Mutating a nanobody against yeast MTC2

Our target is Maintenance of telomere capping protein 2 (MTC2) from Saccharomyces cerevisiae: MGDHNLPDFQTCLKFSVTAKKSFLCMYRDSVSKEKLASSMPSTCDIQLKRAINDAYPGGGIKVTVLNSTTASLDSLATTHVKEFEIVIIPDINSLLQPDQAKLVKIMRDCTVAIEKAQSTRIFIGVVHWNNPVQPSGAAKDGDEAGKPAPKTRIFLPTSLRMGAWLKHKFWFACAPPYLDFESSTESSINTRANNSIGMAEEEKQEPESKRSIILNEEANLNDVFVGSTVRRYILDIMVHLRTHRLTYNAKAGGVYTNSLDDVVLLSRLIGLHSGKMFVSPSHVKEASRWYFPMHLELVQRSSMDSSLLYGSDPNLVDEMLEKLAKIKCEEVNEFENPLFLESLVVKNVLSKVVPPV

Our starting nanobody, numbered sequentially along its chain, is: EVQLVESGGRLVRTGGSLRLSCAASGFTFSNYAMGWFRQAPGKEREVVAAISYSGGSTWHADFVKGRFTISRDNAKNTVYLQMNSLKPEDTAVYYCAAEPYFGTLRSWTYDYWGQGTQVTVSS

Folding the sequences together gives this model.
Amino acid sequence: MGDHNLPDFQTCLKFSVTAKKSFLCMYRDSVSKEKLASSMPSTCDIQLKRAINDAYPGGGIKVTVLNSTTASLDSLATTHVKEFEIVIIPDINSLLQPDQAKLVKIMRDCTVAIEKAQSTRIFIGVVHWNNPVQPSGAAKDGDEAGKPAPKTRIFLPTSLRMGAWLKHKFWFACAPPYLDFESSTESSINTRANNSIGMAEEEKQEPESKRSIILNEEANLNDVFVGSTVRRYILDIMVHLRTHRLTYNAKAGGVYTNSLDDVVLLSRLIGLHSGKMFVSPSHVKEASRWYFPMHLELVQRSSMDSSLLYGSDPNLVDEMLEKLAKIKCEEVNEFENPLFLESLVVKNVLSKVVPPV
Amino acid sequence: EVQLVESGGRLVRTGGSLRLSCAASGFTFSNYAMGWFRQAPGKEREVVAAISYSGGSTWHADFVKGRFTISRDNAKNTVYLQMNSLKPEDTAVYYCAAEPYFGTLRSWTYDYWGQGTQVTVSS
């Protein structure tokens, strides 16, 4: 219910390969900034390659690492492959706007190629993020400061340094992959035993028990029934997200028309993963929690809220944004989710939209 | 306090070369995209080049393409503009600017600005 964690990499990978959709992987930079440019890309690409190879042994998927440089993008635009290819972009949010626009065009062409059964290329974009650090030395005594220092605001990283059109080429965001044991030190052994009881059993049970259904039932994905009342429920969720007070009206809150198809498809995958040949409202709720936080466009300050043109109090909007940011800063640092504010908005909408019986 | 301090601007002859530097302090430099802008007298400020926070993604305006190269050194908190094959129309005040988003080319998205350094290219 109050799950603020990003979905696990293994499930997201399987769903995305089955659906031929691109997704984001969120890496928190817990190491100091000096490692950002040189170590983070190589470390995350090694982890992702290993996780993909573990999930799809036998080399049926070509894995390419695309350095986040202008030259690499230009090279990719001219390359065509026949294999199923996963392109890892280790630092997608380091691209300048013009390069992000190039990538949008490349990904659009890849989508057309998939629809025409000419080739299959999907992308894993790695987003590196930090929690913002608020200055602790805010306030001189008494004068300008009669108040506490501003708190860290989670929604400041919500842009993820990605333009909206690029974000919409990816259908959801996930946590980094679980690492295999790398060495057999004594502390590693103790940690492994504890984690294998709780985490490995859950991951093995869920991915293993339902992985073969997804892998062997790709054609059956289209057979998962979606009733008209369920489709209407998705549309109701989308309307409530578009009109939510914290979402940015001028961009439909980040909820575009293709969201329906993506949420329907993700709901089918979740249903199939749970052993059902139909989509229930609970599947839609889970799909909504995966899909929408990454796409929402929240108001960053009262001056961006178009409802203020129609009589809303800007001080109340700013106060509400401050309260949401404050709550998220303390909790999300422990949960490693830069989309916590967006997830709260989705949770709020899901609590208000009445599901069909 | 946030500071961006440009240096290296001077008088050079047509065809000459110049390297501008911008030293940054008071913020986490490696989290910001950096840009060089210029403004000639009586003209609007225009973007010359931009570089992502990692340095891997760069952009150069068509009017300087092949002649100017933006680069950065995150260990030294410094962004550079190497200017080659200078022309009289390159005469302007050059500004360094920092932006926390995805490196737009629009001046109003940049949070921090230097005071500028004068580049004059004589015939």
């Amino acid at each position: 219910m109050g799950d603020h964690n990003l979905p696990d990499f293994q499930t997201c990978l399987k769903f995305s390969v089955t659906a031929k959709k691109s997704f984001l992987c969120m890496y928190r930079d817990s190491v100091s900034k000096e490692k950002l440019a040189s170590s983070m890309p190589s470390t995350c690409d090694i982890q992702l390659k290993r996780a993909i190879n573990d999930a799809y042994p036998g080399g049926g998927i070509k894995v390419t690492v695309l350095n986040s440089t202008t030259a690499s993008l230009d090279s990719l635009a001219t390359t065509h492959v026949k294999e199923f290819e996963i392109v890892i972009i280790p630092d997608i949010n380091s691209l300048l706007q013009p390069d992000q626009a190039k990538l949008v065009k490349i990904m659009r062409d890849c989508t057309v190629a998939i629809e025409k059964a000419q080739s299959t290329r999907i992308f894993i974009g790695v987003v590196h993020w930090n929690n913002p650090v608020q200055p602790s030395g805010a306030a001189k005594d008494g004068d300008e400061a009669g108040k506490p220092a501003p708190k860290t605001r989670i929604f400041l990283p919500t842009s993820l340094r990605m333009g909206a059109w690029l974000k919409h080429k990816f259908w959801f965001a996930c946590a980094p992959p679980y690492l295999d044991f790398e060495s057999s030190t004594e502390s590693s052994i103790n940690t492994r035993a504890n984690n294998s009881i709780g985490m490995a059993e859950e991951e093995k049970q869920e991915p293993e028990s339902k992985r073969s259904i997804i892998l062997n039932e790709e054609a059956n994905l289209n057979d998962v029934f979606v009733g008209s009342t369920v489709r209407r429920y998705i549309l109701d969720i989308m309307v409530h997200l578009r009109t939510h007070r914290l979402t940015y009206n001028a961009k439909a809150g980040g909820v575009y028309t293709n969201s329906l198809d993506d949420v329907v498809l993700l709901s089918r995958l979740i249903g199939l993963h749970s052993g059902k040949m139909f989509v229930s409202p609970s599947h839609v709720k889970e799909a909504s929690r995966w899909y929408f936080p990454m796409h929402l466009e929240l108001v960053q300050r009262s001056s961006m809220d178009s409802s203020l043109l129609y009589g809303s109090d800007p001080n109340l909007v700013d106060e509400m944004l401050e309260k949401l940011a404050k709550i998220k800063c303390e909790e999300v640092n422990e949960f490693e989710n830069p989309l916590f504010l967006e997830s709260l908005v989705v949770k709020n909408v899901l609590s208000k939209v009445v599901p069909p019986v | 306090e946030v500071q961006l301090v440009e240096s290296g601007g001077r008088l050079v002859r047509t065809g000459g070369s110049l390297r501008l530097s911008c030293a940054a302090s008071g913020f986490t430099f490696s989290n910001y995209a950096m840009g060089w802008f210029r403004q000639a007298p009586g003209k609007e400020r225009e973007v010359v080049a931009a570089i992502s926070y990692s340095g891997g993604s760069t952009w150069h305006a068509d009017f300087v393409k092949g002649r100017f190269t933006i680069s950065r050194d995150n260990a030294k908190n410094t962004v550079y503009l190497q200017m080659n094959s200078l022309k009289p129309e390159d005469t302007a005040v050059y500004y360094c600017a920092a932006e926390p988003y995805f490196g737009t080319l629009r001046s109003w998205t940049y949070d921090y600005w230097g005071q500028g350094t004068q580049v004059t290219v004589s015939s």

Every structure and binding verdict here is a prediction, untested by experiment.

We begin with Ser30→Tyr, Ser52→His and Phe102→Tyr, which together are likely a setback. In the parent sequence, Ser52 of CDR2 hydrogen-bonds to the backbone of target Ser94, and Phe102 of CDR3 rests against target Gln97, Gln100 and Arg161 through Gly163. Larger or more polar groups may fit poorly there, but the mutant cannot be placed reliably, so we cannot assign blame.

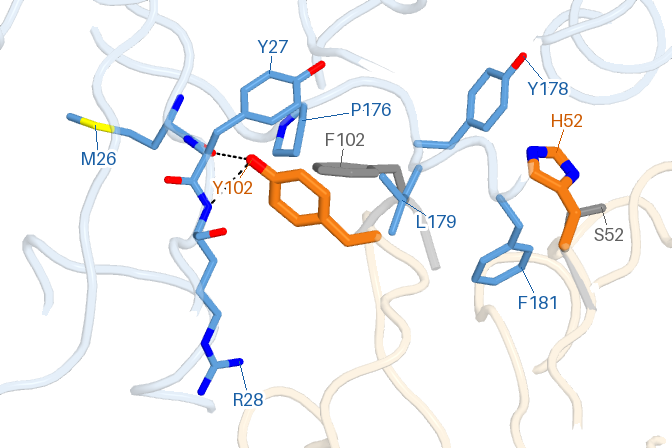
Phe102→Tyr and Ser52→His, old side chains gray and new ones orange, with target residues including Tyr27, Tyr178 and Phe181 in blue. Dashes in these pictures mark polar contacts in a single prediction; the text counts only contacts that most of the models share.

Next come Gly103→Asp, Arg106→Glu and Ser107→Asp in CDR3; predicted binding is diminished. Gly103 only grazes target Leu96 through Pro98, and the other two make no lasting contact. An aspartate might crowd that spot, though the mutant's position is too uncertain to tell. We keep the starting sequence.

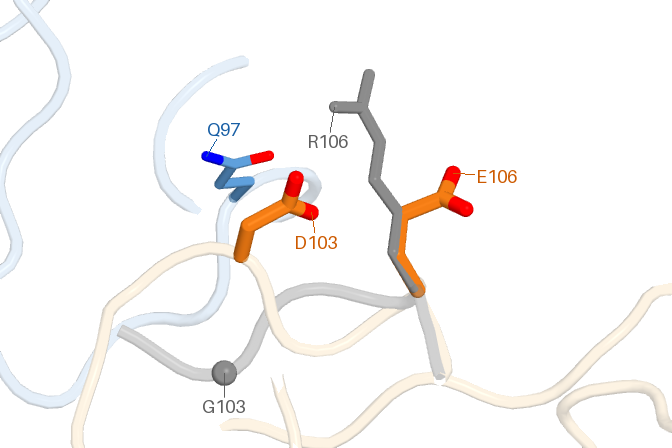
Gly103→Asp and Arg106→Glu, with target Gln97.

The Ser54→Arg, Arg106→Ser and Asp111→Gln variant is a keeper, predicted to bind better. Where Ser54 hardly reached the target, Arg54 extends from CDR2 to form salt bridges with target Asp29 and Asp91 and lie against His128. Positions 106 and 111 make little or no contact, so charge pairing is the probable source of the gain. This becomes the parent sequence.

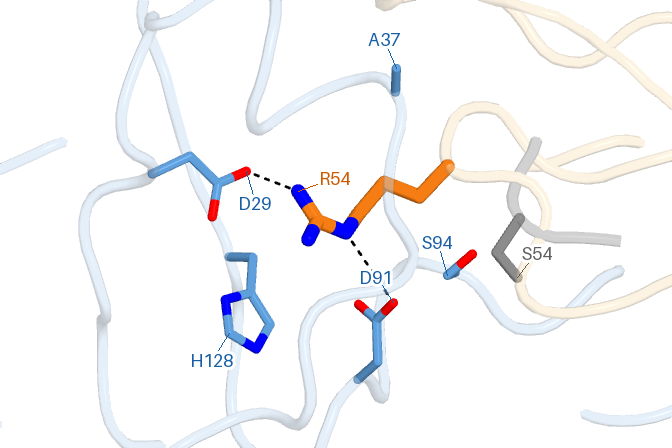
Ser54→Arg, with target Asp29, Asp91 and His128.

The combination of Asn31→Trp, Tyr53→Asp, Phe102→His and Gly103→Met is predicted to lower affinity sharply, and we discard it. It replaces two aromatic rings that lean on target Arg161, along with two residues whose backbones bond to target Arg161 and Gln97. Lost packing is a plausible cause, but no trustworthy complex emerges to confirm it.

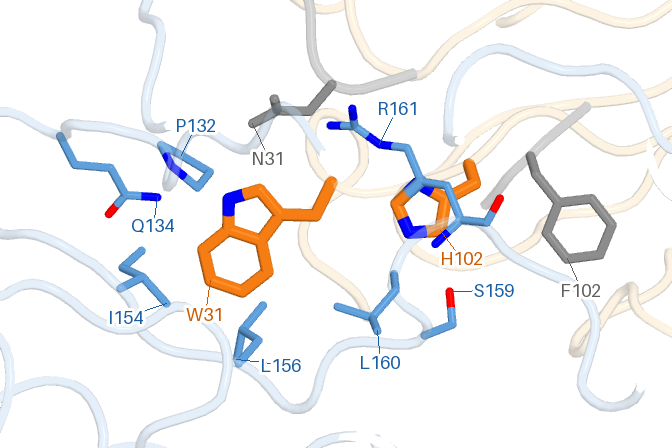
Phe102→His and Asn31→Trp, with target Pro132, Leu160 and Arg161.

For Thr28→Asn, Ile51→Gly, Tyr53→Trp and Arg54→Lys, the computed verdict is strongly destabilizing for binding. Again the mutant finds no convincing placement. Glycine may loosen the base of CDR2, and lysine may not reproduce arginine's bridges to both target aspartates, but the four effects are inseparable. The parent sequence stands.

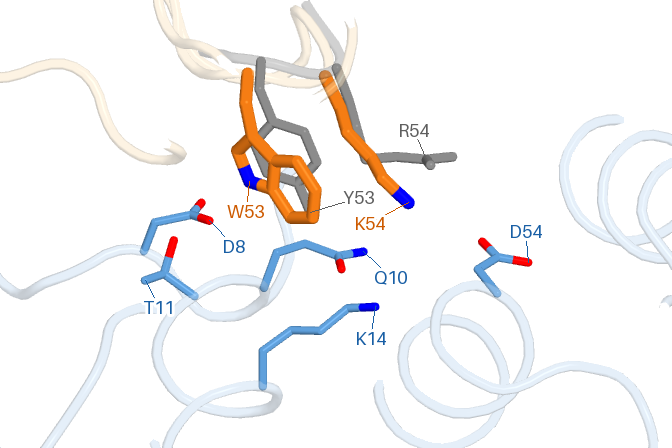
Tyr53→Trp and Arg54→Lys, with target Asp8, Lys14 and Asp54.

The step combining Tyr53→Trp, Pro100→Ser, Ser106→Glu and Ser107→Asp is likely an improvement, and all four carry forward. Tyr53 hydrogen-bonded to target Asn93 and the His128 backbone. As the nanobody shifts, Trp53 bonds to the Asn93 backbone and spreads its larger ring against His128 and Arg161. Ser100 only brushes the target and the new acids make no stable contact, which suggests the tryptophan matters most.

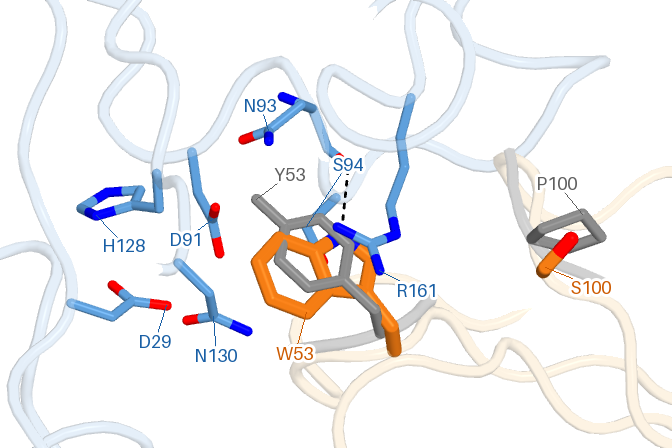
Tyr53→Trp and Pro100→Ser, with target Asn93, His128 and Arg161.

Now take Ser57→Val alone; predicted binding is greatly diminished. This CDR2 serine sits against target Leu95 and hydrogen-bonds to the Leu96 backbone. Valine lacks the hydroxyl and adds a branch, so it presumably loses the bond and crowds the site, although its own placement is unreliable. Serine stays.

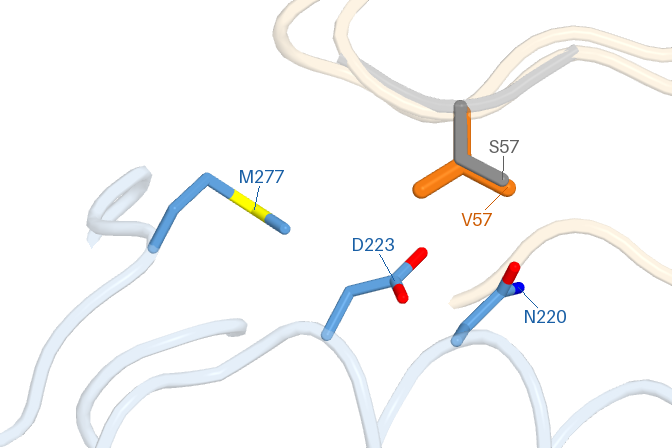
Ser57→Val, with target Asn220, Asp223 and Met277.

The Trp53→Tyr and Ser100→Pro variant is one to drop, expected to bind worse. Tyrosine gives up the packing against target His128, and the nanobody's Ser52 and Ser57 lose hydrogen bonds to target Ser94 and Leu96. Position 100 makes only glancing contact either way, so the loss seems to lie in CDR2.

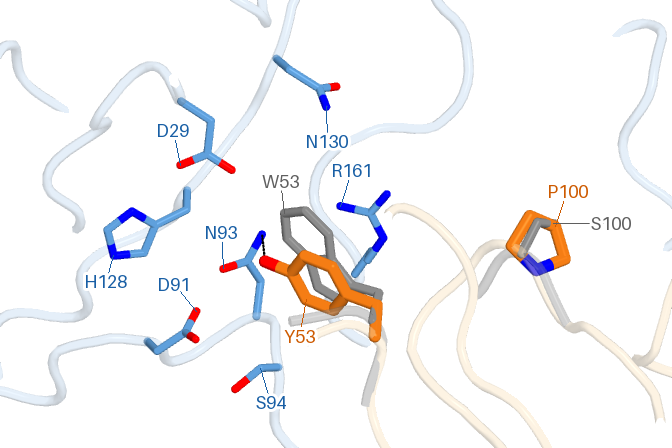
Trp53→Tyr and Ser100→Pro, with target Asn93, Ser94, His128 and Arg161.

Together, Ala33→Asn, Ser100→Pro and Phe102→Met are modelled as strongly affinity-enhancing, giving us a new parent sequence. The nanobody resettles, and Met102 keeps most of phenylalanine's packing while adding a backbone-to-backbone hydrogen bond with target Gln97. The Pro100 backbone now bonds to target Arg161, and Asn33 in CDR1 just reaches target Leu96. A flexible methionine may let CDR3 seat better, though no mutation is tested alone.

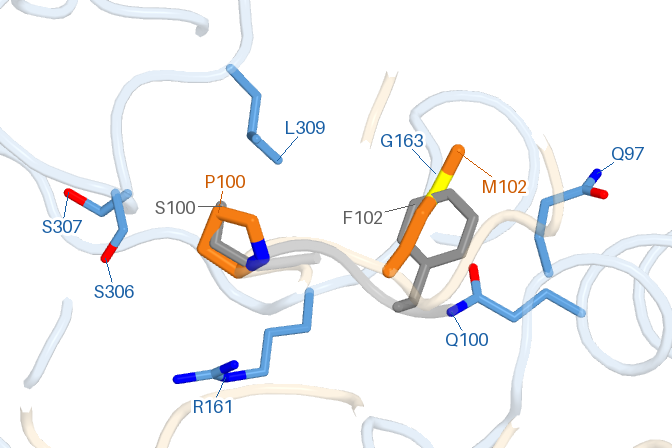
Phe102→Met and Ser100→Pro, with target Gln97, Gln100 and Arg161.

With Thr58→Tyr and Trp108→Lys, the predicted verdict is destabilizing for binding, so neither is kept. Position 58 skims target Leu96 before and after, and position 108 has no steady partner, so their contacts do not explain the result. The effect may be indirect: the nanobody moves, and Ser52 and Pro100 lose hydrogen bonds to target Ser94 and Arg161.

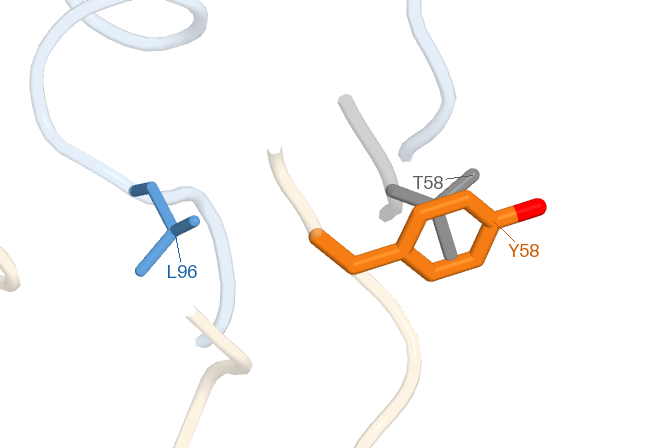
Thr58→Tyr, with target Leu96.

Pairing Arg54→Thr with Met102→Leu is likely a setback. Threonine still touches target Asp91 and Ser94 but, being short and neutral, forms neither salt bridge. In the shifted complex, Leu102 lies against target Arg161 through Gly163 and lacks the bond to Gln97. Either loss could matter, and we keep the parent sequence.

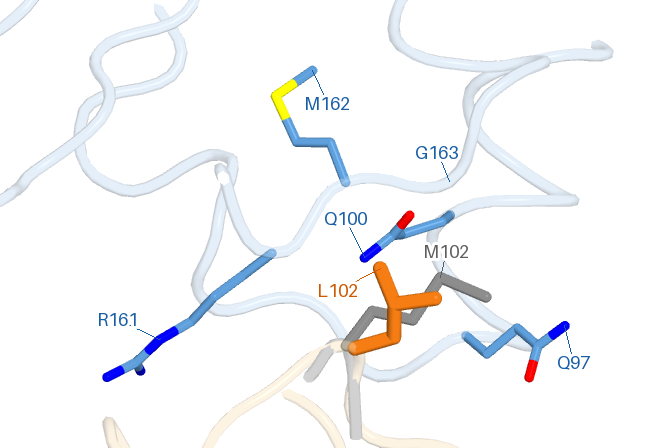
Met102→Leu, with target Gln97, Gln100 and Arg161 through Gly163.

Next are Trp53→Tyr and Gly56→Asp; modelled binding is diminished. Tyrosine again forfeits the packing against target His128. Asp56 gains a hydrogen bond to target Ser94 but brings its negative charge close to target Asp91, probably an unfavorable trade. Neither mutation carries forward.

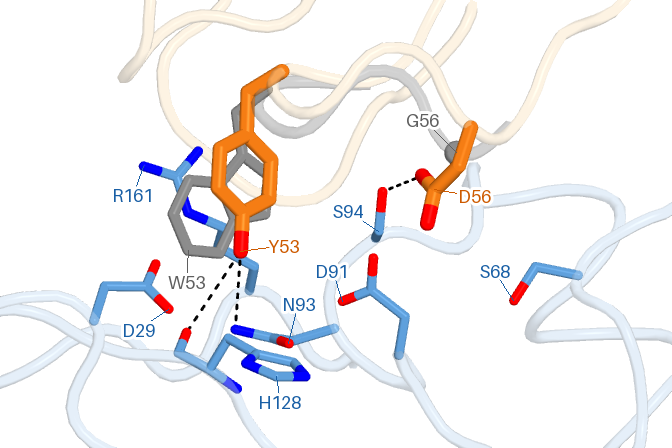
Trp53→Tyr and Gly56→Asp, with target Asp91, Ser94 and His128.

The Met102→Leu and Gln111→Asp variant brings no predicted gain or loss, so the parent sequence stays. This time Leu102 keeps the backbone bond to target Gln97, while position 111 remains without a lasting contact. Leucine therefore looks tolerable, which points to Arg54→Thr as the likelier cause of that earlier setback.

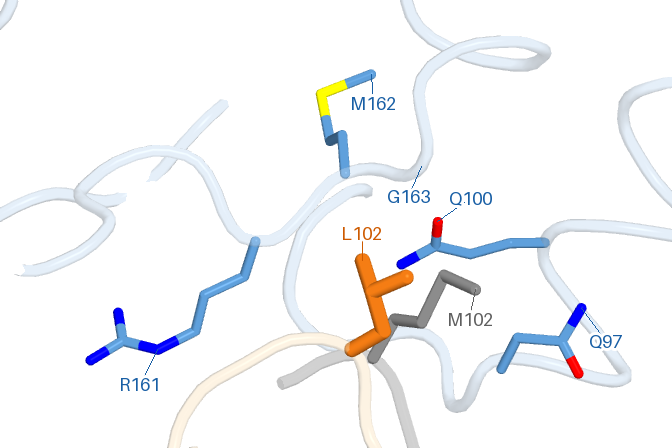
Met102→Leu, with target Gln97, Arg161 and Met162.

The set Asn31→Tyr, Trp53→Tyr and Met102→Leu is computed to preserve affinity, leaving the parent sequence unchanged. Tyr31 retains the backbone bond to target Arg161 and adds packing against target Pro132, while Leu102 holds the bond to target Gln97. Tyr53 again trades target His128 for Ser94, and the new CDR1 contact may compensate.

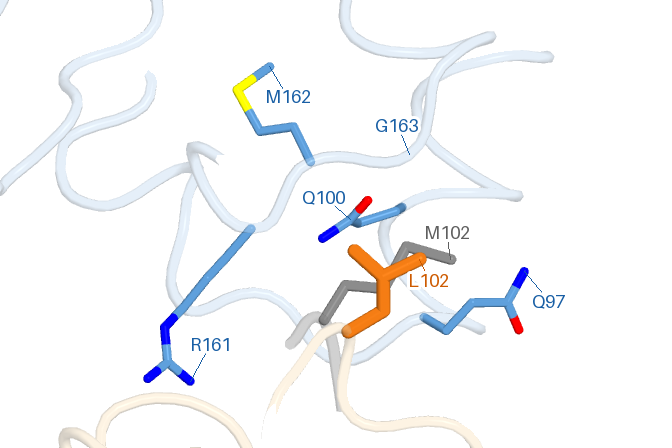
Met102→Leu, with target Gln97, Gln100 and Arg161.

The best design is thus the one from the ninth step. It differs from the start by Ala33→Asn, Tyr53→Trp, Ser54→Arg, Phe102→Met, Arg106→Glu, Ser107→Asp and Asp111→Gln, and is predicted to bind far better, with moderate confidence in its interface. Its sequence is: EVQLVESGGRLVRTGGSLRLSCAASGFTFSNYNMGWFRQAPGKEREVVAAISWRGGSTWHADFVKGRFTISRDNAKNTVYLQMNSLKPEDTAVYYCAAEPYMGTLEDWTYQYWGQGTQVTVSS

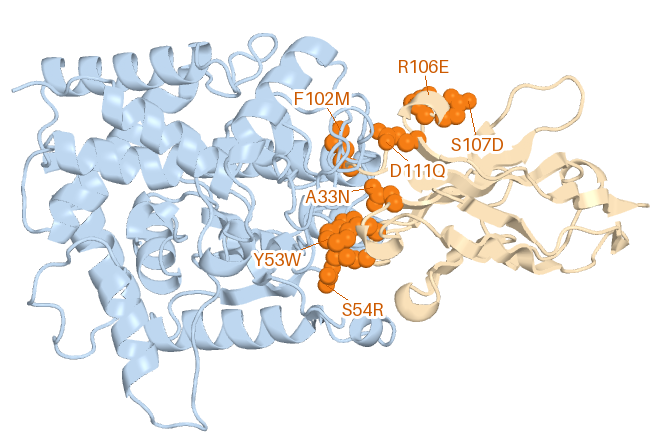
The whole final complex, target pale blue and nanobody pale orange, with side chains that differ from the start as orange spheres.

So what does this target want? In CDR2, the predictions favor arginine at 54 to pair with target Asp29 and Asp91, and small hydroxyl side chains at 52 and 57 to bond with target Ser94 and Leu96. They lean toward tryptophan at 53, against target His128 and Arg161, although tyrosine holds level in one combination. In CDR3, they favor a flexible hydrophobic residue at 102, methionine or leucine, with backbone bonds from 102 and Gly103 to target Gln97. Pro100 and Tyr101 add contact with target Arg161, and Leu105 with target Pro98.

The predictions argue most directly against valine at 57. Less certainly, since these mutations came in groups, they discourage giving up Arg54, putting an acid at 56 near target Asp91, and adding bulk at 52 or 103.